The target is a bacterial PilZ domain-containing protein, or possibly one domain of it. The site spans strands and loops, where a tryptophan lies among basic and nonpolar residues.

Target sequence: MYQKYLEPVIEEFTTGDYYREVYNAKQEYFDKSGVVYEDDVEFEQRMCIFMDWYLFDRDLPGVDLPPIKYYFRKNKDAFSNEELNIYRDFCNTAHSVFRLKRFTWLRKGLVVVDLFSNKMFTVTDLEVNRGFARGDIFEARIIPFKGVCEFSRGFCFHPVEMESFIMNEIKKVRFQDKNRQTKLILQLAAMKLKHLRFQHIGIKHIYTFQSRF

Starting nanobody: DVQLVESGGGLVQPGGSLRLSCAASGFTSSIGVQGWFRQAPGKEREFIGAIEVEVDLTYYAISERGRFTISRDNSKNTLYLQMNSLRPEDTAVYYCAAASDAERTSPSPDAFDYWGQGTLVTVSS

Computed backbone of the complex, before any changes:
Amino acid sequence: MYQKYLEPVIEEFTTGDYYREVYNAKQEYFDKSGVVYEDDVEFEQRMCIFMDWYLFDRDLPGVDLPPIKYYFRKNKDAFSNEELNIYRDFCNTAHSVFRLKRFTWLRKGLVVVDLFSNKMFTVTDLEVNRGFARGDIFEARIIPFKGVCEFSRGFCFHPVEMESFIMNEIKKVRFQDKNRQTKLILQLAAMKLKHLRFQHIGIKHIYTFQSRF
Amino acid sequence: DVQLVESGGGLVQPGGSLRLSCAASGFTSSIGVQGWFRQAPGKEREFIGAIEVEVDLTYYAISERGRFTISRDNSKNTLYLQMNSLRPEDTAVYYCAAASDAERTSPSPDAFDYWGQGTLVTVSS
Repeated sequence: MYQKYLEPVIEEFTTGDYYREVYNAKQEYFDKSGVVYEDDVEFEQRMCIFMDWYLFDRDLPGVDLPPIKYYFRKNKDAFSNEELNIYRDFCNTAHSVFRLKRFTWLRKGLVVVDLFSNKMFTVTDLEVNRGFARGDIFEARIIPFKGVCEFSRGFCFHPVEMESFIMNEIKKVRFQDKNRQTKLILQLAAMKLKHLRFQHIGIKHIYTFQSRF
Repeated sequence: DVQLVESGGGLVQPGGSLRLSCAASGFTSSIGVQGWFRQAPGKEREFIGAIEVEVDLTYYAISERGRFTISRDNSKNTLYLQMNSLRPEDTAVYYCAAASDAERTSPSPDAFDYWGQGTLVTVSS
């Protein structure tokens, strides 16, 4: 449902004058989170996460705002009241690493904890509830929409046995700026990608900053 | 001792409104789900709606059709049922119910651990 309101933003900021900018952003992003190829298991997921990062988080040169905030500023006088509320909410998404604490009653949603902020969110989009298990640790983006929270389409699930490592690293940057927190999120995604490619190597040798390879 | 105490029932004309209250006390752990049921004469207990307390998320039976609103004052540990556009078929005993584990409950009366004594609502034409 929220996706139809993102379509004009995607069109405006990934075509025409912005074609080169999205290309540059793609190199910038994947240099940090690991270069992916079409035959990687998580290729489609990681492309979705990149696109969200481009639209919601990455400042455009010359305007110092990401595409979504620039779109809001440019168009707010032409928005209906409904559109104004929707695009204002899109300026306040949460990109983070979450733990699934539990399912809501009747499995109508998920209760998740943002491991950086310790904020608890209830996510009620039933289309993304498949495949979750209590205690899962995963990268995602929460999008506020019409009084509820929904996940964006891109996920990166981390092995739950690495919870202690992940939490220790999060604690080191928890009170630092968002850029440093995002850097850790992307580094963890790179470790997951490496794990998927080198499944014969013990995971504790992959989830580490003390690289032997 | 766990107690759920309903109040606010009474006689009301069709088209009128009524607000029911359910005060909860004596819980040693947090309440998972607190909700409303009703039982008309000769009928089974019918789920109206509930609130999942930790996350303040409300759930309604399809049959309520938007006339009823559930809310909770967490500082008073009190659940409310606002009933609008009341009809004679809404005449029933209204029960408050609670369950301690939201993941283990369902809208079936059998899934709720604690019950109030009920408050009678009569909608008389």

All structures and binding effects here are computed, so experiments might show something different. Numbering is sequential along each chain, with no antibody scheme.

Initially, the binder surrounds target W105 with V33 in CDR1, F47 in the framework, A50, E52 and Y59 in CDR2, and T105, P107 and F112 in CDR3. Binder glutamates pair with target K101, R102 and R134. Each step mutates the parent, meaning the best design so far.

## Step 1: A50Y+T105V

A50Y+T105V scores far below the starting design. Both original residues touch target W105, and binder T105 also hydrogen-bonds to it. The variant cannot be placed reliably, so its contacts are unknown. Tyrosine may crowd the tryptophan, while valine removes a hydroxyl beside it.

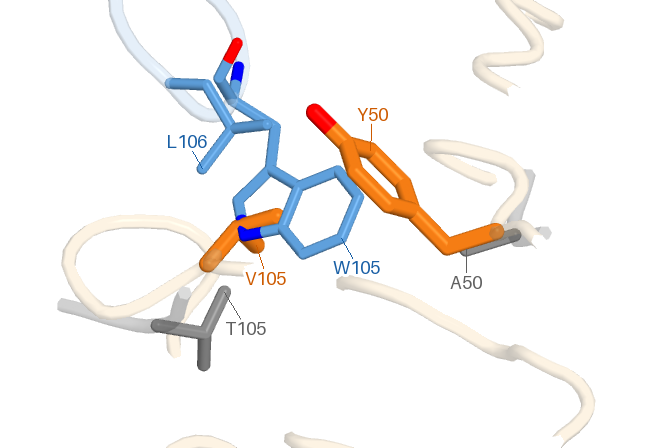
A50Y+T105V overlaid on the parent's pose near target W105 and L106, with old side chains gray, new ones orange and target residues blue. Here and below, any dashes link polar atoms that lie close in one sampled model; the text goes by what most predictions agree on, which may be fewer bonds.

## Step 2: E52Y+L57F

E52Y+L57F brings a large predicted loss. In the parent, E52 forms a salt bridge with target R102 and a hydrogen bond to the W105 backbone, while L57 rests against target T104. No dependable complex emerges, perhaps because the aromatic replacements remove a charge and overfill the CDR2 face.

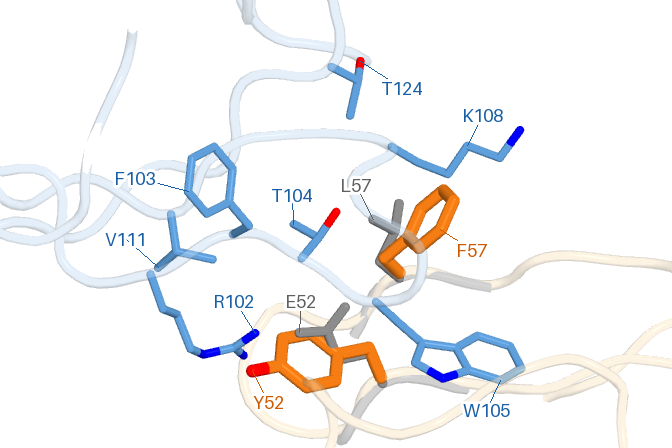
E52Y+L57F on the parent's pose, near target R102, T104 and W105.

## Step 3: A102I+E103D

A102I+E103D ranks better and becomes the parent. Alanine only grazed target R102 and W105, whereas the larger isoleucine lies against both. Aspartate keeps the salt bridge to target R134 but gives up glutamate's contacts with R102 and the F103 backbone. Binder L57 and T58 also reach target K108, while E52 stops packing against the tryptophan. Added nonpolar contact may explain the gain, but neither mutation is tested alone.

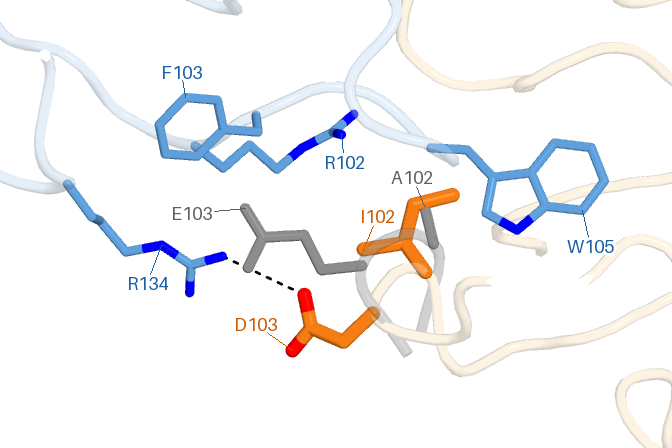
A102I+E103D with target R102, F103, W105 and R134.

## Step 4: E54V+R104L

Predicted affinity is much lower with E54V+R104L. Binder E54 pairs with target K101 and R102 and touches M120, while binder R104 has no stable partner. The new arrangement is uncertain, but valine cannot form those salt bridges, making it the likelier cause.

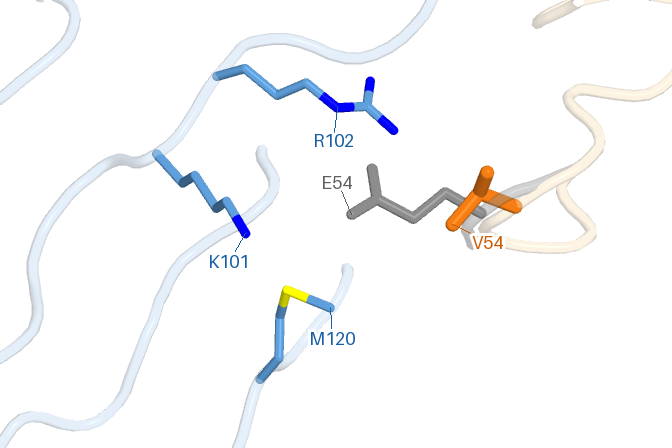
E54V beside target K101, R102 and M120.

## Step 5: V55Q+Y59A

V55Q+Y59A is expected to hurt badly. Binder V55 meets target V111, and Y59 lies against target W105 and K108 while hydrogen-bonding to the tryptophan's backbone. Glutamine brings polarity to a nonpolar contact, and alanine deletes both ring and hydroxyl. Either could explain why no clear binding mode remains.

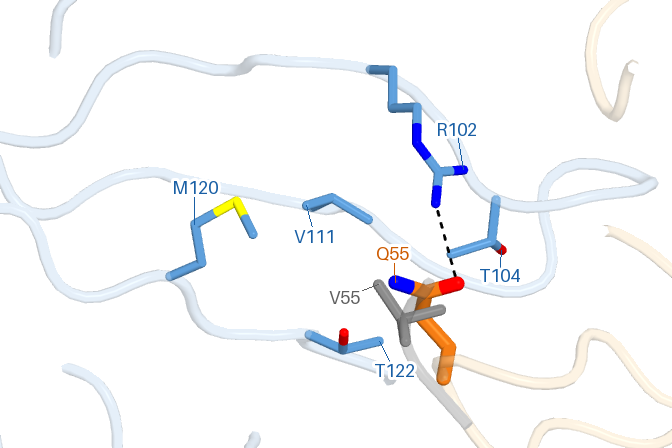
V55Q near target V111, M120 and T122.

## Step 6: Y59L+P107F

Y59L+P107F ranks far worse, and its placement is unresolved. Leucine is hydrophobic but cannot reproduce tyrosine's flat ring or its hydrogen bond to target W105. Phenylalanine may also be too large where the binder's proline meets target L106.

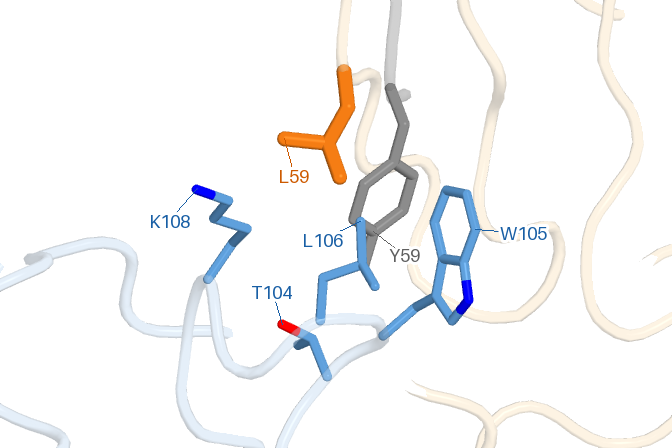
Y59L with target T104, W105, L106 and K108.

## Step 7: V33M+E52Y+L57E+Y59A

A large predicted loss follows V33M+E52Y+L57E+Y59A. Binder V33, E52 and Y59 all engage target W105 in the parent, and L57 lies along target T104 and K108. With packing, hydrogen bonds and a salt bridge at stake together, and no trustworthy structure, the cause cannot be narrowed down.

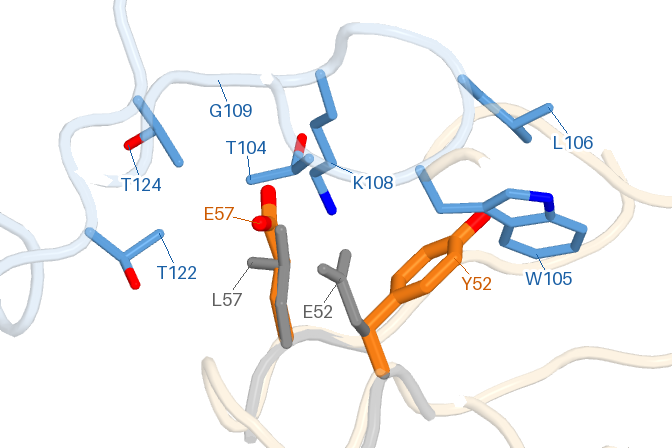
E52Y+L57E on the parent's pose, near target T104, W105 and K108.

## Step 8: V55Y+L57E

V55Y+L57E scores far below the parent and finds no convincing fit. Tyrosine may be too bulky for valine's place against target V111. Glutamate could in principle pair with target K108, but it sacrifices the nonpolar surface that leucine offers to that residue and T104.

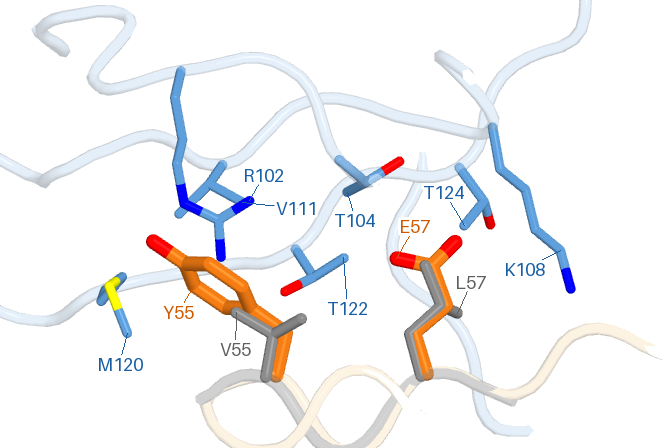
V55Y+L57E on the parent's pose, near target T104, K108 and V111.

## Step 9: L57T+I102M

With L57T+I102M, predicted affinity is far lower. Threonine may be too short to replace leucine against target T104 and K108, and flexible methionine may fit target R102 and W105 less well than branched isoleucine. The modelled complex is too uncertain to check either idea.

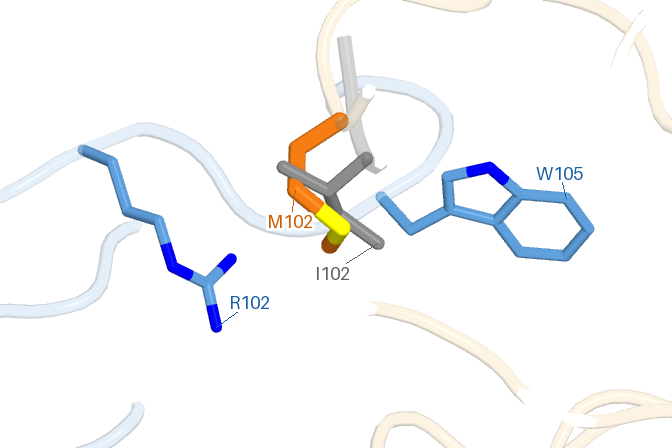
I102M beside target R102 and W105.

## Step 10: E54I+L57H

E54I+L57H ranks much worse, with no settled orientation on the target. As in step 4, a hydrophobic residue replaces the acid facing target K101 and R102. Histidine also puts a polar ring where leucine packed, so both mutations may contribute.

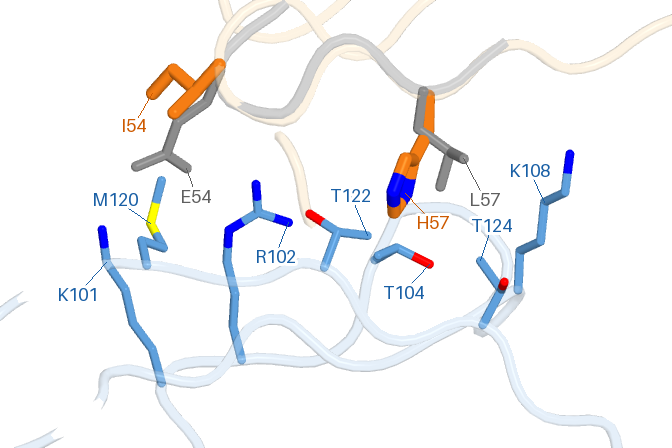
E54I+L57H on the parent's pose, near target K101, R102, T104 and K108.

## Step 11: E54F+R104M

E54F+R104M gives a steep predicted loss, and its contacts cannot be assigned. Phenylalanine might suit target M120, but it offers no negative charge to K101 and R102. Three hydrophobic replacements of binder E54 now suggest that the charge matters, although each comes with another mutation.

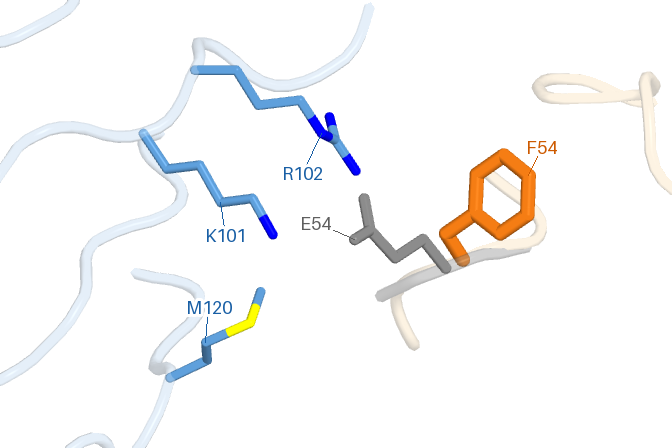
E54F beside target K101, R102 and M120.

## Step 12: A50M+Y59M+R104D+F112D

A50M+Y59M+R104D+F112D is expected to hurt severely. Binder A50, Y59 and F112 line the pocket for target W105. Enlarging the alanine, removing two rings and placing an acid beside the tryptophan probably spoils that pocket, though no reliable structure shows how.

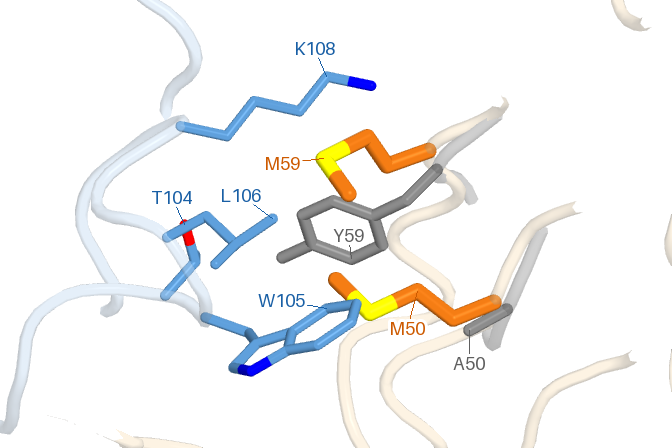
A50M+Y59M on the parent's pose, near target T104, W105, L106 and K108.

## Step 13: D103G+T105F

D103G+T105F scores far below the parent, leaving the binding geometry in doubt. Glycine removes the acid that pairs with target R134 and may loosen CDR3. Phenylalanine adds bulk where binder T105 now only brushes target L106, and there may be no room for it.

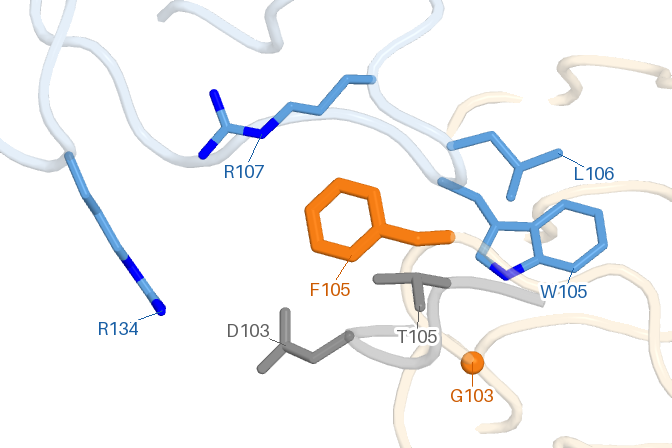
D103G+T105F with target W105, L106, R107 and R134.

## Step 14: S29P+I102A+R104S+T105Y

Predicted affinity falls sharply with S29P+I102A+R104S+T105Y, which cannot be positioned with confidence. Binder S29 and R104 have no lasting target contacts, though changing them could reshape their loops. Alanine trims the side chain lying against target R102 and W105, while tyrosine again puts a large ring near target L106.

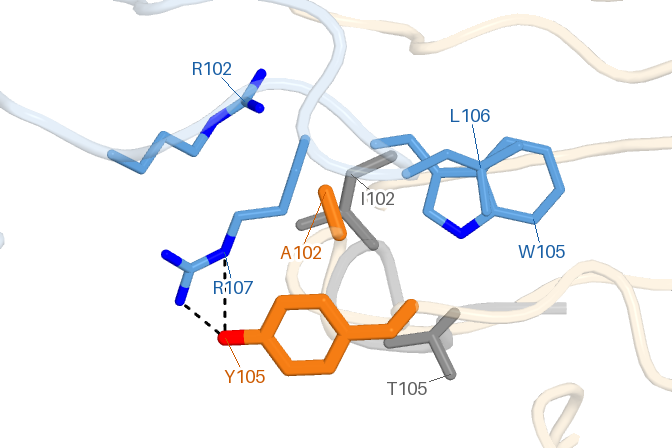
I102A+T105Y with target R102, W105, L106 and R107.

## Step 15: I102A+P107S

I102A+P107S scores about level with the parent, which is kept. Alanine only skims target R102 through W105, and binder L57 and T58 lose target K108. However, serine meets target W105 where proline met L106. Binder E52 and R104 also gain contact with the tryptophan, and R104 forms a backbone hydrogen bond with target L106. These changes may cancel out, and I102A alone seems unlikely to explain step 14.

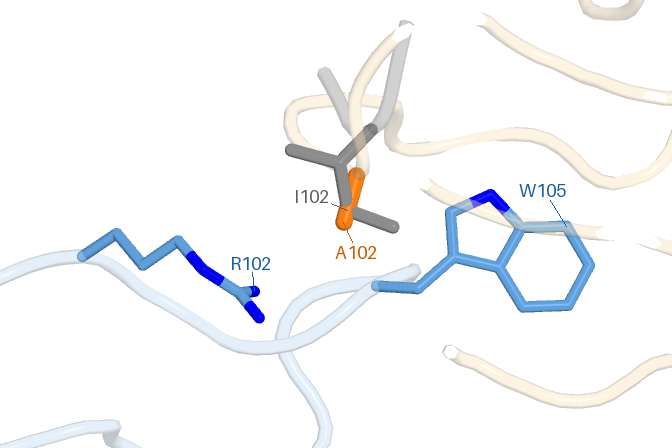
I102A beside target R102 and W105.

## Step 16: T105G+D110S

T105G+D110S yields a predicted gain and is carried forward. Glycine lightly touches target W105 and L106, and binder position 110 has no consistent contact before or after. Binder L57 and T58 lose target K108, and I102 loses target R102, so the contacts do not explain the gain. Glycine may let CDR3 adopt a less strained shape.

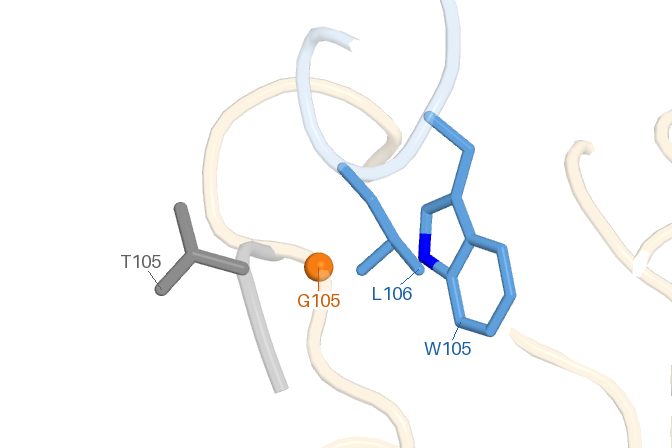
T105G beside target W105 and L106.

## Step 17: E52D+A99L+S100T+P107T

E52D+A99L+S100T+P107T scores above the parent and replaces it. The shorter aspartate gives up packing against target T104 and W105 but keeps the R102 salt bridge and the hydrogen bond to the W105 backbone. Binder T107 meets target W105 where proline met L106, L99 just reaches the tryptophan, and T100 makes no regular contact.

Binder Y59 adds a hydrogen bond to target T104 and contact with L106, while I102 regains target R102. A closer fit around the target loop is plausible, but no single mutation can take the credit.

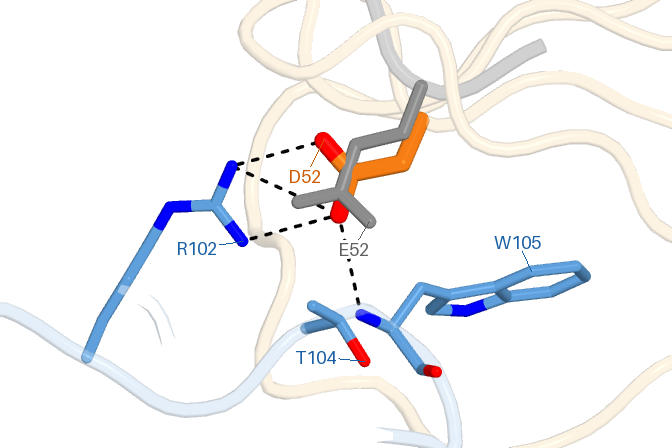
E52D with target R102, T104 and W105.

## What the predictions favor

The best design combines A102I+E103D, T105G+D110S and E52D+A99L+S100T+P107T. It ranks far better than the start, and its interface is predicted with confidence.

Final sequence: DVQLVESGGGLVQPGGSLRLSCAASGFTSSIGVQGWFRQAPGKEREFIGAIDVEVDLTYYAISERGRFTISRDNSKNTLYLQMNSLRPEDTAVYYCAALTDIDRGSTSPSAFDYWGQGTLVTVSS

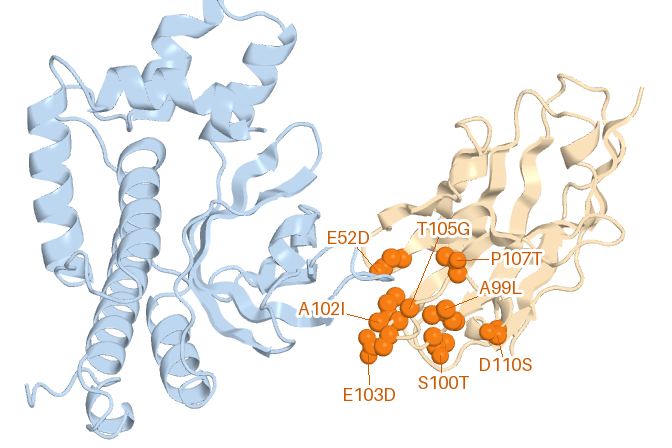
The final complex, with the target pale blue, the binder pale orange and side chains that differ from the start as orange spheres.

The predictions favor a pocket around target W105, built from binder V33, a small A50, aromatic F47, Y59 and F112, and branched I102 and T107. Tyrosine suits position 59 because it supplies both packing and hydrogen bonds. Around this pocket they favor acids facing the target's basic residues: binder D52 at R102, E54 at K101 and R102, and D103 at R134. Aliphatic V55 and L57 on the binder cover target V111, T104 and K108.

Because all mutations come in groups, the cautions are inferences. In the binder, the predictions argue against removing those acids, replacing Y59, enlarging A50, making positions 55 and 57 polar or aromatic, and putting a large ring at position 105, where the best design has glycine.